# Supplementary Note: Residue Swaps in a Minibinder Modelled on Manganese Lipoxygenase

## The target surface and the starting design

One phenylalanine stands out on the target surface studied here. It sits on a helix, and in the starting model side chains from two neighboring binder strands rest against it. The target is manganese lipoxygenase from leotiomyceta, one of a family of enzymes that oxidize polyunsaturated fatty acids. The binder is an 85-residue minibinder.

Target sequence: MERLSVNPYAVRRLDPRSDALAFRIDDAVAEAVANTTLDGLLEEGRLFLVDHSYLAEYPRSQGKHSAACQAYFYLHPESGQFLPLAIKTNVGADLVYTPADAPTDWLLAKTMFNANDLFFGQMYHLANSHAVAEIVYLTAIRTLSSRHPVLALLNRRKSRTPLPVLRQPAH

Starting design: SLEDLLLEELREFIDEDLPGFDGDIEYYIDGNFLYVYAIDSDGYLYDIIIEVVVDDDVIIVAVVFFKLDPDGEIVYPGYYVEVKN

The predicted pose of the binder on its target:
Amino acid sequence: MERLSVNPYAVRRLDPRSDALAFRIDDAVAEAVANTTLDGLLEEGRLFLVDHSYLAEYPRSQGKHSAACQAYFYLHPESGQFLPLAIKTNVGADLVYTPADAPTDWLLAKTMFNANDLFFGQMYHLANSHAVAEIVYLTAIRTLSSRHPVLALLNRRKSRTPLPVLRQPAH
Amino acid sequence: SLEDLLLEELREFIDEDLPGFDGDIEYYIDGNFLYVYAIDSDGYLYDIIIEVVVDDDVIIVAVVFFKLDPDGEIVYPGYYVEVKN
Repeated sequence: MERLSVNPYAVRRLDPRSDALAFRIDDAVAEAVANTTLDGLLEEGRLFLVDHSYLAEYPRSQGKHSAACQAYFYLHPESGQFLPLAIKTNVGADLVYTPADAPTDWLLAKTMFNANDLFFGQMYHLANSHAVAEIVYLTAIRTLSSRHPVLALLNRRKSRTPLPVLRQPAH
Repeated sequence: SLEDLLLEELREFIDEDLPGFDGDIEYYIDGNFLYVYAIDSDGYLYDIIIEVVVDDDVIIVAVVFFKLDPDGEIVYPGYYVEVKN
């Protein structure tokens, strides 16, 4: 199953005692993807939510989609991989996609989620303009005539982690 | 090529969303991503990310963009995904 990049600051582990599920998927689908039920993942502390539904307030261009995705991720019990389980795109009513769907549909859902994640990451970056890393980034933009290698490294510092438990201080 | 698709999408974005843009554009291509930094003649900054995904006849384009004023404040944020045949 292909991994999906996600900013760790956007990820939240769901607590079965205090959190409601944001949306449901069929148990048969959860079994096909994760070898257990959605509630099973929740009870075992292996279910995570990324909620970008706040992006629904942004305007759409004609013929274009501004999805405001909510996504479940799960931890694989043996490998420790952090894998996507389901994406609700909120484009239209109740459309939920999983890796068990047609590959093109799943690819579209992942692309919509990735756009939300890139937007979130860039907003987080711009909002932390006081951080030392932000000062270095802005200086690099203004002084490098051939900025590609340095800026690419700065942009690639966003990591994919198996466990989104670490909090990072402001940049 | 994938680079041609990415640059074509950048041109379309500029034509549709930045009509009359007059300034310098720098970009970097990494796989199916195009990272764009631009500055217009008034000193506004543009931070644009374009992703192109091809699956058979289907082309999926995602655009994330920010316009900043000369003081670095966000003036206009946006994003979208588009499916092309």

That phenylalanine is the target's F119. In the starting model, the binder's V64 and F66 (strand 4) and P77 and Y79 (strand 5) packed against it. F66 also reached the target's Q122, M123 and L126. Nearby, the binder's I60 covered the target's L107, L108 and T111. Polar contacts lay around this greasy center: the binder's E16 formed a salt bridge with the target's K64, and its D47, E51 and D55 hydrogen-bonded to the target's Q122, N114 and T104.

The structures and outcomes below are all a prediction model's opinion of the interface; nothing was measured in a laboratory.

## Strand 4 and the binder's outer strands

The first variant carried D30G/A62E. Predicted binding was greatly reduced, and the working design stayed as it was. D30, on strand 1, had only grazed the target's R156, while A62, on strand 4, lay lightly against T111 and A115. The model no longer settled on a trustworthy placement. A likely reason is that glutamate brought bulk and charge to a spot that had held a small side chain, though the paired swap leaves this unproven.

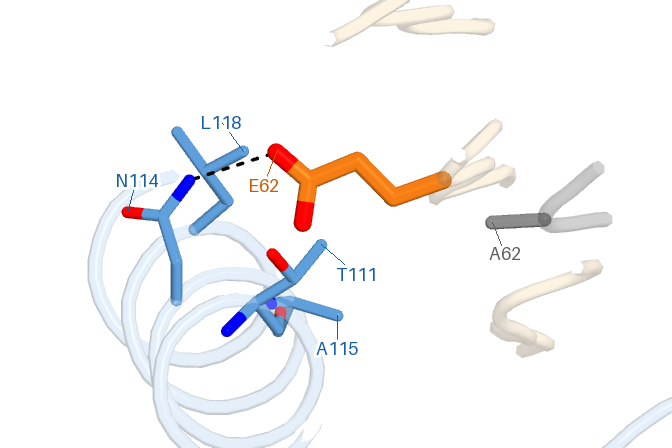
Close-up of A62E with the target's T111, N114, A115 and L118; the old side chain is gray, the new one orange and the target's residues blue. Here and below, any dashes link polar atoms that lie close in one sampled model; some don't hold up in repeat predictions, and the text doesn't count them.

The next variant, Y28N/Y37D, came out ahead in the prediction and became the working design. Y28 on strand 1 had touched R156 only lightly, and N28 held no steady contact. Position 37 on strand 2 had none before or after. The binder's pose shifted, but the contacts do not explain the gain.

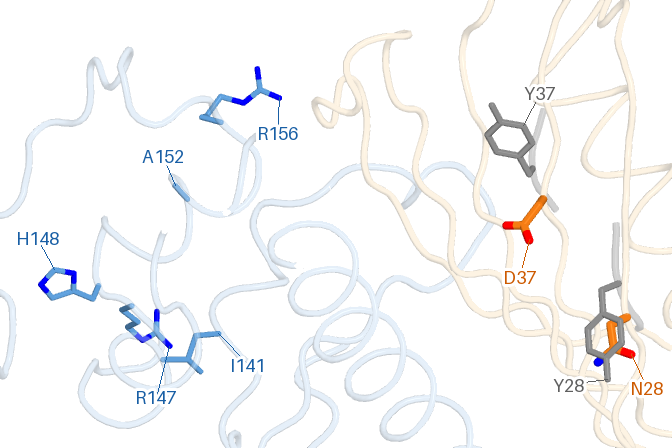
Close-up of Y28N and Y37D with the target's I141, R147, H148, A152 and R156.

F66Y, a single swap on strand 4, was strongly disfavored by the calculation and was not kept. Y66 still packed on F119, Q122, M123 and L126, and its side chain even gained a hydrogen bond to the backbone of F119. Elsewhere, the side chain of the binder's Y79 lost its hydrogen bond to the backbone of the target's S66. The added hydroxyl probably sat poorly in a largely hydrophobic pocket, at a cost the new bond did not repay.

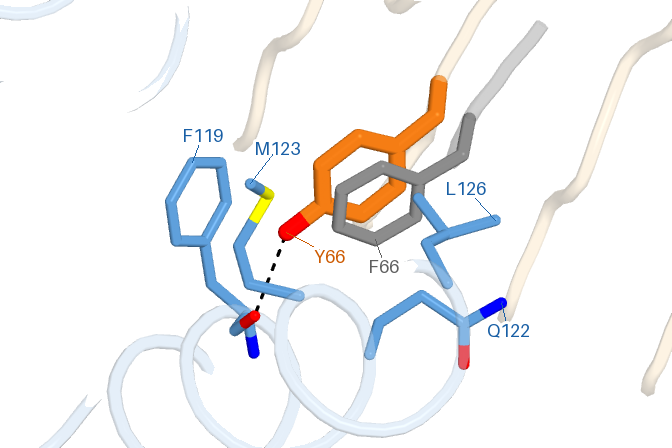
Close-up of F66Y with the target's F119, Q122, M123 and L126.

A62K/D71G followed, and it was a far poorer predicted binder, so the working design was retained. Again no dependable pose emerged. D71, in a loop, had no steady target contact to lose. A62 had now been replaced by side chains of opposite charge, each time with a large loss, which suggests that size or charge of either sign is unwelcome there. Both swaps had partners, however.

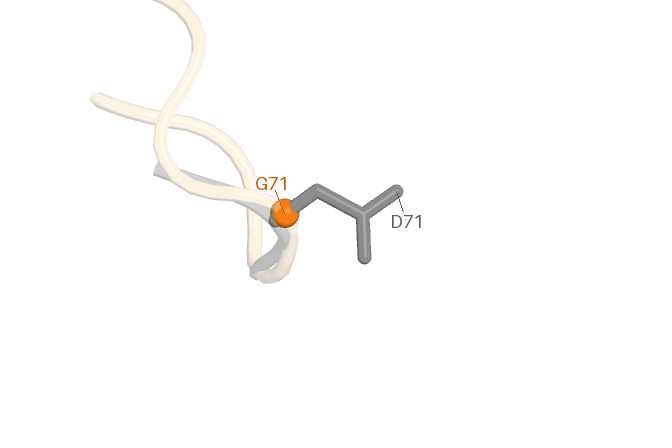
Close-up of D71G, with the variant laid onto the earlier design's pose; no target residue is close enough to be drawn.

With E26D on strand 1, predicted binding was unchanged, and the swap was not carried forward. Neither side chain held a steady target contact. Aspartate keeps the negative charge and is only slightly shorter, so a neutral result is unsurprising.

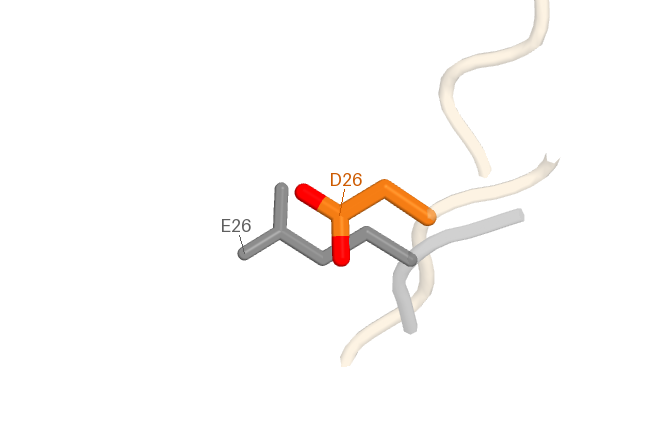
Close-up of E26D; no target residue is close enough to be drawn.

V64I, on strand 4, also left predicted binding essentially unchanged, and the working design stood. Isoleucine packed on the same A115, L118 and F119 as valine had, as might be expected of two similar hydrophobic side chains. Y79 again lost its side-chain hydrogen bond to the backbone of S66, so that loss alone need not be costly.

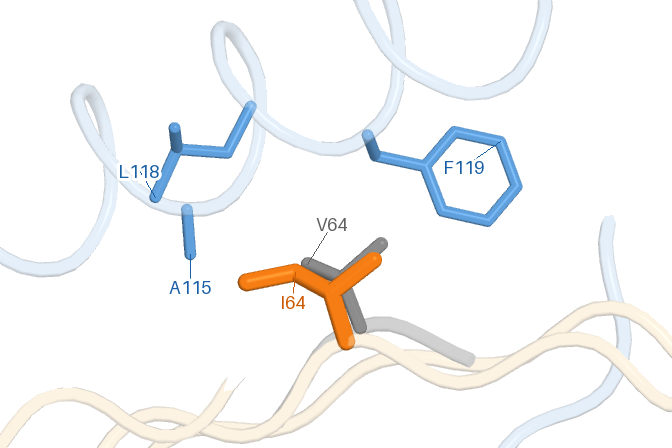
Close-up of V64I with the target's A115, L118 and F119.

## Helix 1, strand 5 and the loop from P59 to K64

The variant E16L/F65L was a poorer predicted binder and was set aside. E16, on helix 1, had paired its negative charge with the target's positively charged K64; L16 made no steady contact. F65 on strand 4 faced no steady partner before or after its swap. V64 also lost its packing on L118. The missing salt bridge is a plausible cause, but F65L was not tested separately.

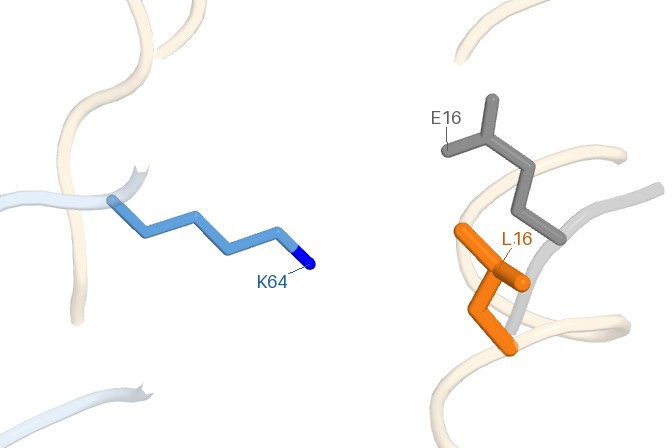
Close-up of E16L with the target's K64.

G78M, on strand 5, was predicted to stabilize the complex, and it was carried forward. Glycine had barely met F119, whereas methionine packed on the target's P59, R60 and S61. As the pose shifted, the binder's D17 gained a hydrogen bond to S61, E73 gained one to H130, and the backbones of Y79 and P59 became hydrogen-bonded. In exchange, Y79 lost its side-chain bond to the backbone of S66, and Y80 lost its hydrogen bond to K64. A flexible, nonpolar side chain where there had been none probably accounts for much of the gain.

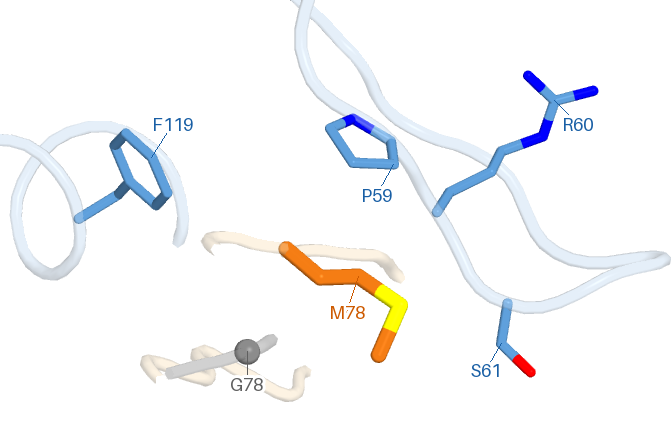
Close-up of G78M with the target's P59, R60, S61 and F119.

## The central strands over the target's helices

F66L returned to strand 4 and was strongly disfavored by the calculation; the working design was kept. L66 still packed on F119, Q122 and M123 but no longer reached L126. The pose moved, costing M78 its packing on P59, Y79 its backbone bond with P59 and E73 its bond to H130, while Y80 regained a hydrogen bond to K64. Leucine is greasy but smaller than phenylalanine and has no ring, so it probably filled the pocket less well.

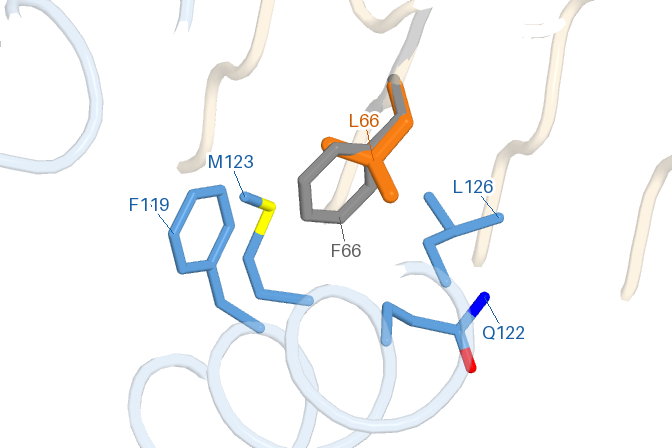
Close-up of F66L with the target's F119, Q122, M123 and L126, the old binder laid onto the new pose.

Predicted binding was about the same with E51S/I60Y, and neither swap was adopted. On strand 3, S51 gave up the hydrogen bond E51 had made to N114 and only grazed L118. On strand 4, Y60 packed on L107, L108 and T111, just as I60 had. New packing by the binder's I49, A62 and V81 accompanied the loss of D55's hydrogen bond to T104, V64's packing on A115 and E82's salt bridge with K64. These gains and losses may simply have offset one another.

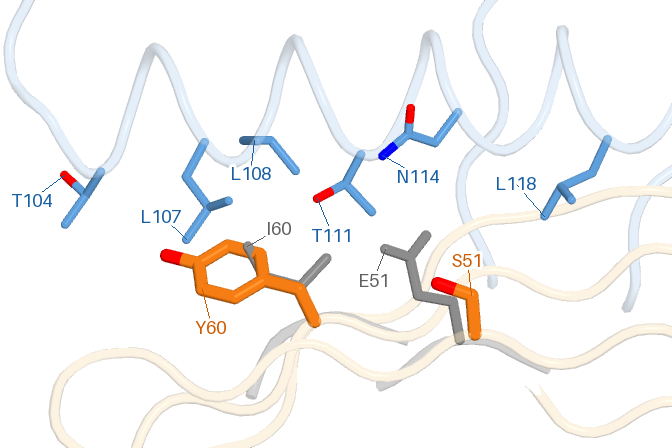
Close-up of I60Y and E51S with the target's T104, L107, L108, T111, N114 and L118.

F66A/V83F was predicted to destabilize the complex severely and was not carried forward. A66 touched only M123. On strand 5, F83 packed on H65, L108 and M112, where V83 had met L108 alone. I60 lost its packing on L107, and hydrogen bonds from E73 to H130 and from Y79 to the backbone of L55 disappeared. The pair does not separate the two effects, but the extra contact at 83 evidently did not make up for the rest, and the loss of bulk at 66 is the likelier culprit.

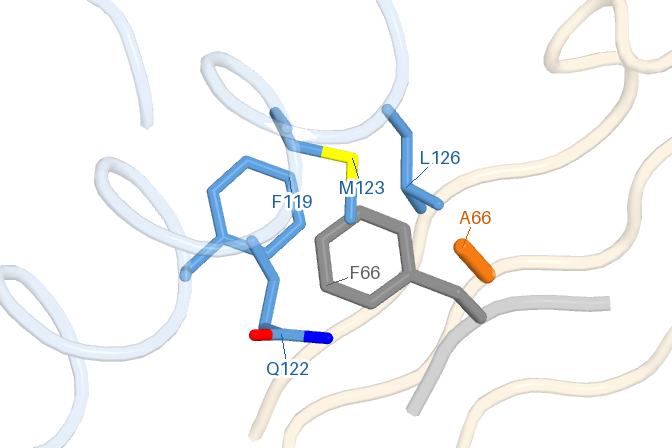
Close-up of F66A with the target's F119, Q122, M123 and L126.

## Strand 5 beside S61 and K64

L45Q/Y80W came out behind in the prediction, and the working design remained in place. W80 packed on S61 and K64, as Y80 had, and position 45 on strand 3 had no steady contact either way. E73 lost its bond to H130. The contacts offer no clear reason for the decline.

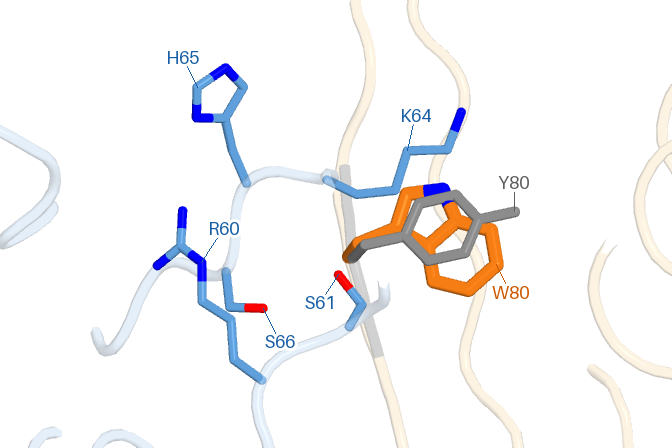
Close-up of Y80W with the target's R60, S61, K64, H65 and S66.

The variant V64M/Y80D fared much worse in the calculation and was dropped. M64 kept valine's contacts with A115, L118 and F119. D80 hydrogen-bonded to both the backbone and the side chain of S61 and still packed on K64. Yet E16 lost its salt bridge with K64, and Y79 lost both its packing on L55 and its hydrogen bond to that residue's backbone. Aspartate's small, charged side chain may be a poor stand-in for an aromatic ring here, though V64M could have contributed.

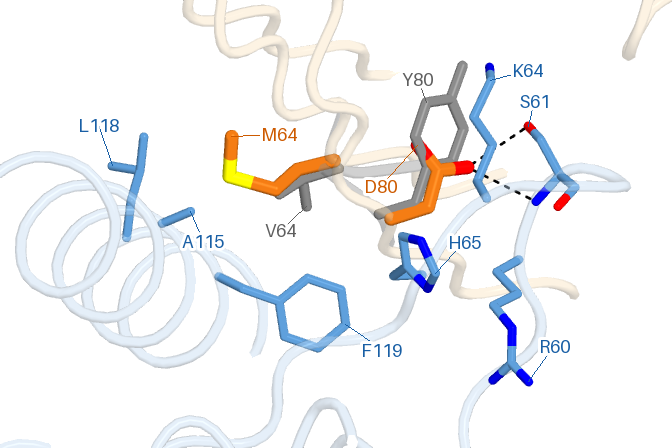
Close-up of Y80D and V64M with the target's R60, S61, K64, H65, A115, L118 and F119.

E26D was tried again, now on the working design containing M78. Predicted binding was unchanged, and E26 was retained. Position 26 still had no steady contact with either side chain. E73's bond to H130 vanished without any clear penalty, which suggests that this bond matters little.

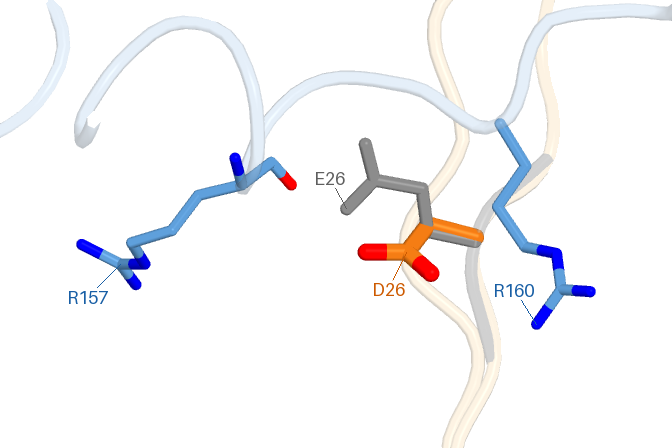
Close-up of E26D with the target's R157 and R160, the old binder laid onto the new pose.

## Strand 2 and the edge of strand 5

F33Y/P77A was favored by the calculation and became the working design. On strand 2, F33 had only brushed N114 and L118; Y33 hydrogen-bonded to N114 and packed on L118. On strand 5, A77 kept proline's contacts with Y58 and F119. Tyrosine's hydroxyl offers a sensible explanation, because it adds a polar partner for N114 while the ring remains, but the two swaps were never separated.

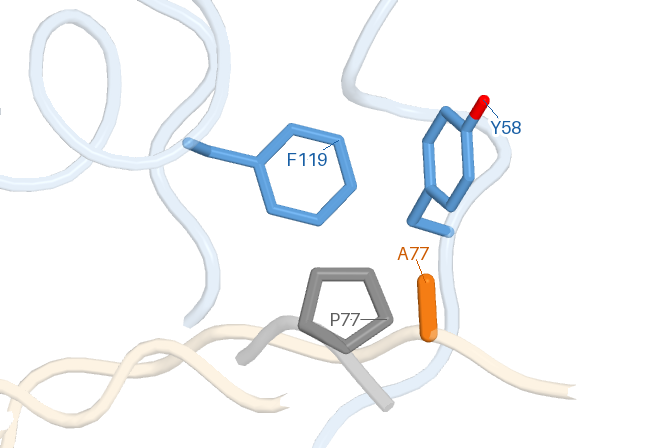
Close-up of P77A with the target's Y58 and F119.

E73K/V81D was a far poorer predicted binder, and the working design was unaffected. V81, on strand 5, had shared a backbone hydrogen bond with H65 and packed its side chain on M112. E73, in a loop, had no steady contact. The variant yielded no reliable pose. Placing a charge against methionine is a probable cause, although E73K also reversed a charge.

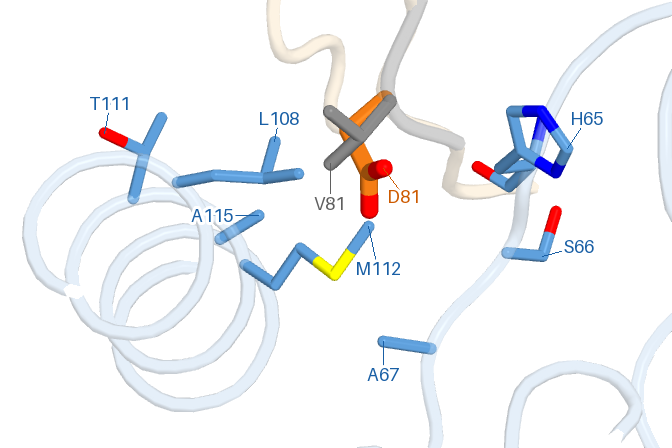
Close-up of V81D with the target's H65, S66, A67, L108, T111, M112 and A115.

Y79E, also on strand 5, reduced predicted binding and was not adopted. Y79 had packed on L55, Y58, S66, A67 and F119, with side-chain hydrogen bonds to the backbones of L55, S66 and A67. E79 kept its packing on F119, gained a hydrogen bond to N116, and made a backbone hydrogen bond to S66. D17's bond to S61 and M78's packing on P59 were also lost. Glutamate has no aromatic ring, which probably left this broad contact patch poorly covered.

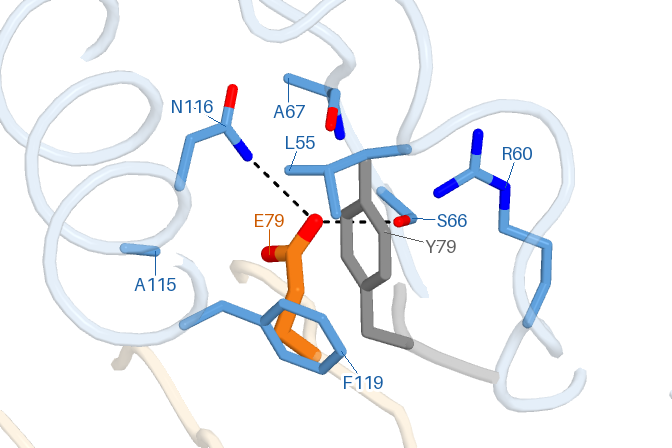
Close-up of Y79E with the target's L55, R60, S66, A67, A115, N116 and F119.

The overall best was therefore the working design carrying Y28N/F33Y/Y37D/P77A/G78M, a far better predicted binder than the start.

Final design: SLEDLLLEELREFIDEDLPGFDGDIEYNIDGNYLYVDAIDSDGYLYDIIIEVVVDDDVIIVAVVFFKLDPDGEIVYAMYYVEVKN

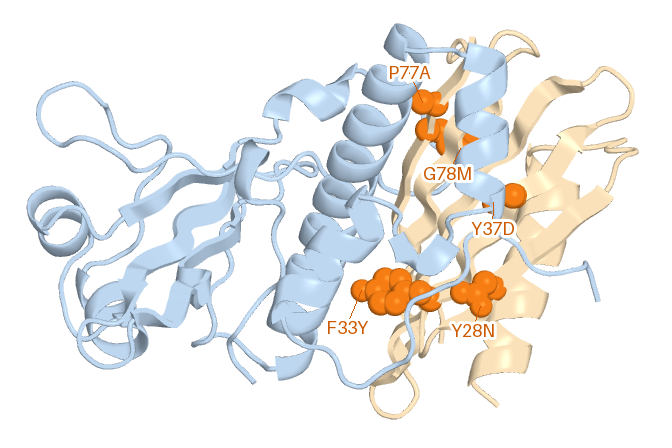
The whole final complex, with the target in pale blue, the binder in pale orange and the side chains that differ from the start shown as orange spheres.

## What this target wants from a binder

The predictions favor a greasy, well-filled center ringed by selective polar contacts. Position 66 was the most demanding: facing F119, Q122, M123 and L126, it favored phenylalanine. Tyrosine and leucine each failed badly alone, and alanine did so alongside another swap. Position 64 accepted valine or isoleucine, while position 60 kept its packing as isoleucine or tyrosine.

On strand 5, methionine at 78 was favored over glycine for covering P59, R60 and S61, and tyrosine at 79 over glutamate. Tyrosine also looks preferable at 80, and valine at 81, but their replacements were tested only in pairs. The same caution applies to glutamate at 16, which pairs with K64, and to tyrosine at 33, which meets N114 and L118.

The clearest things to avoid are added polarity or lost bulk at 66. Charged side chains at 62 or 81 also look risky, though neither position was tested alone. New hydrogen bonds did not reliably rescue a variant that gave up well-packed aromatic contacts. Finally, Y28N/Y37D helped for reasons the contacts did not reveal, so a residue outside the main contact patch can still matter to the prediction.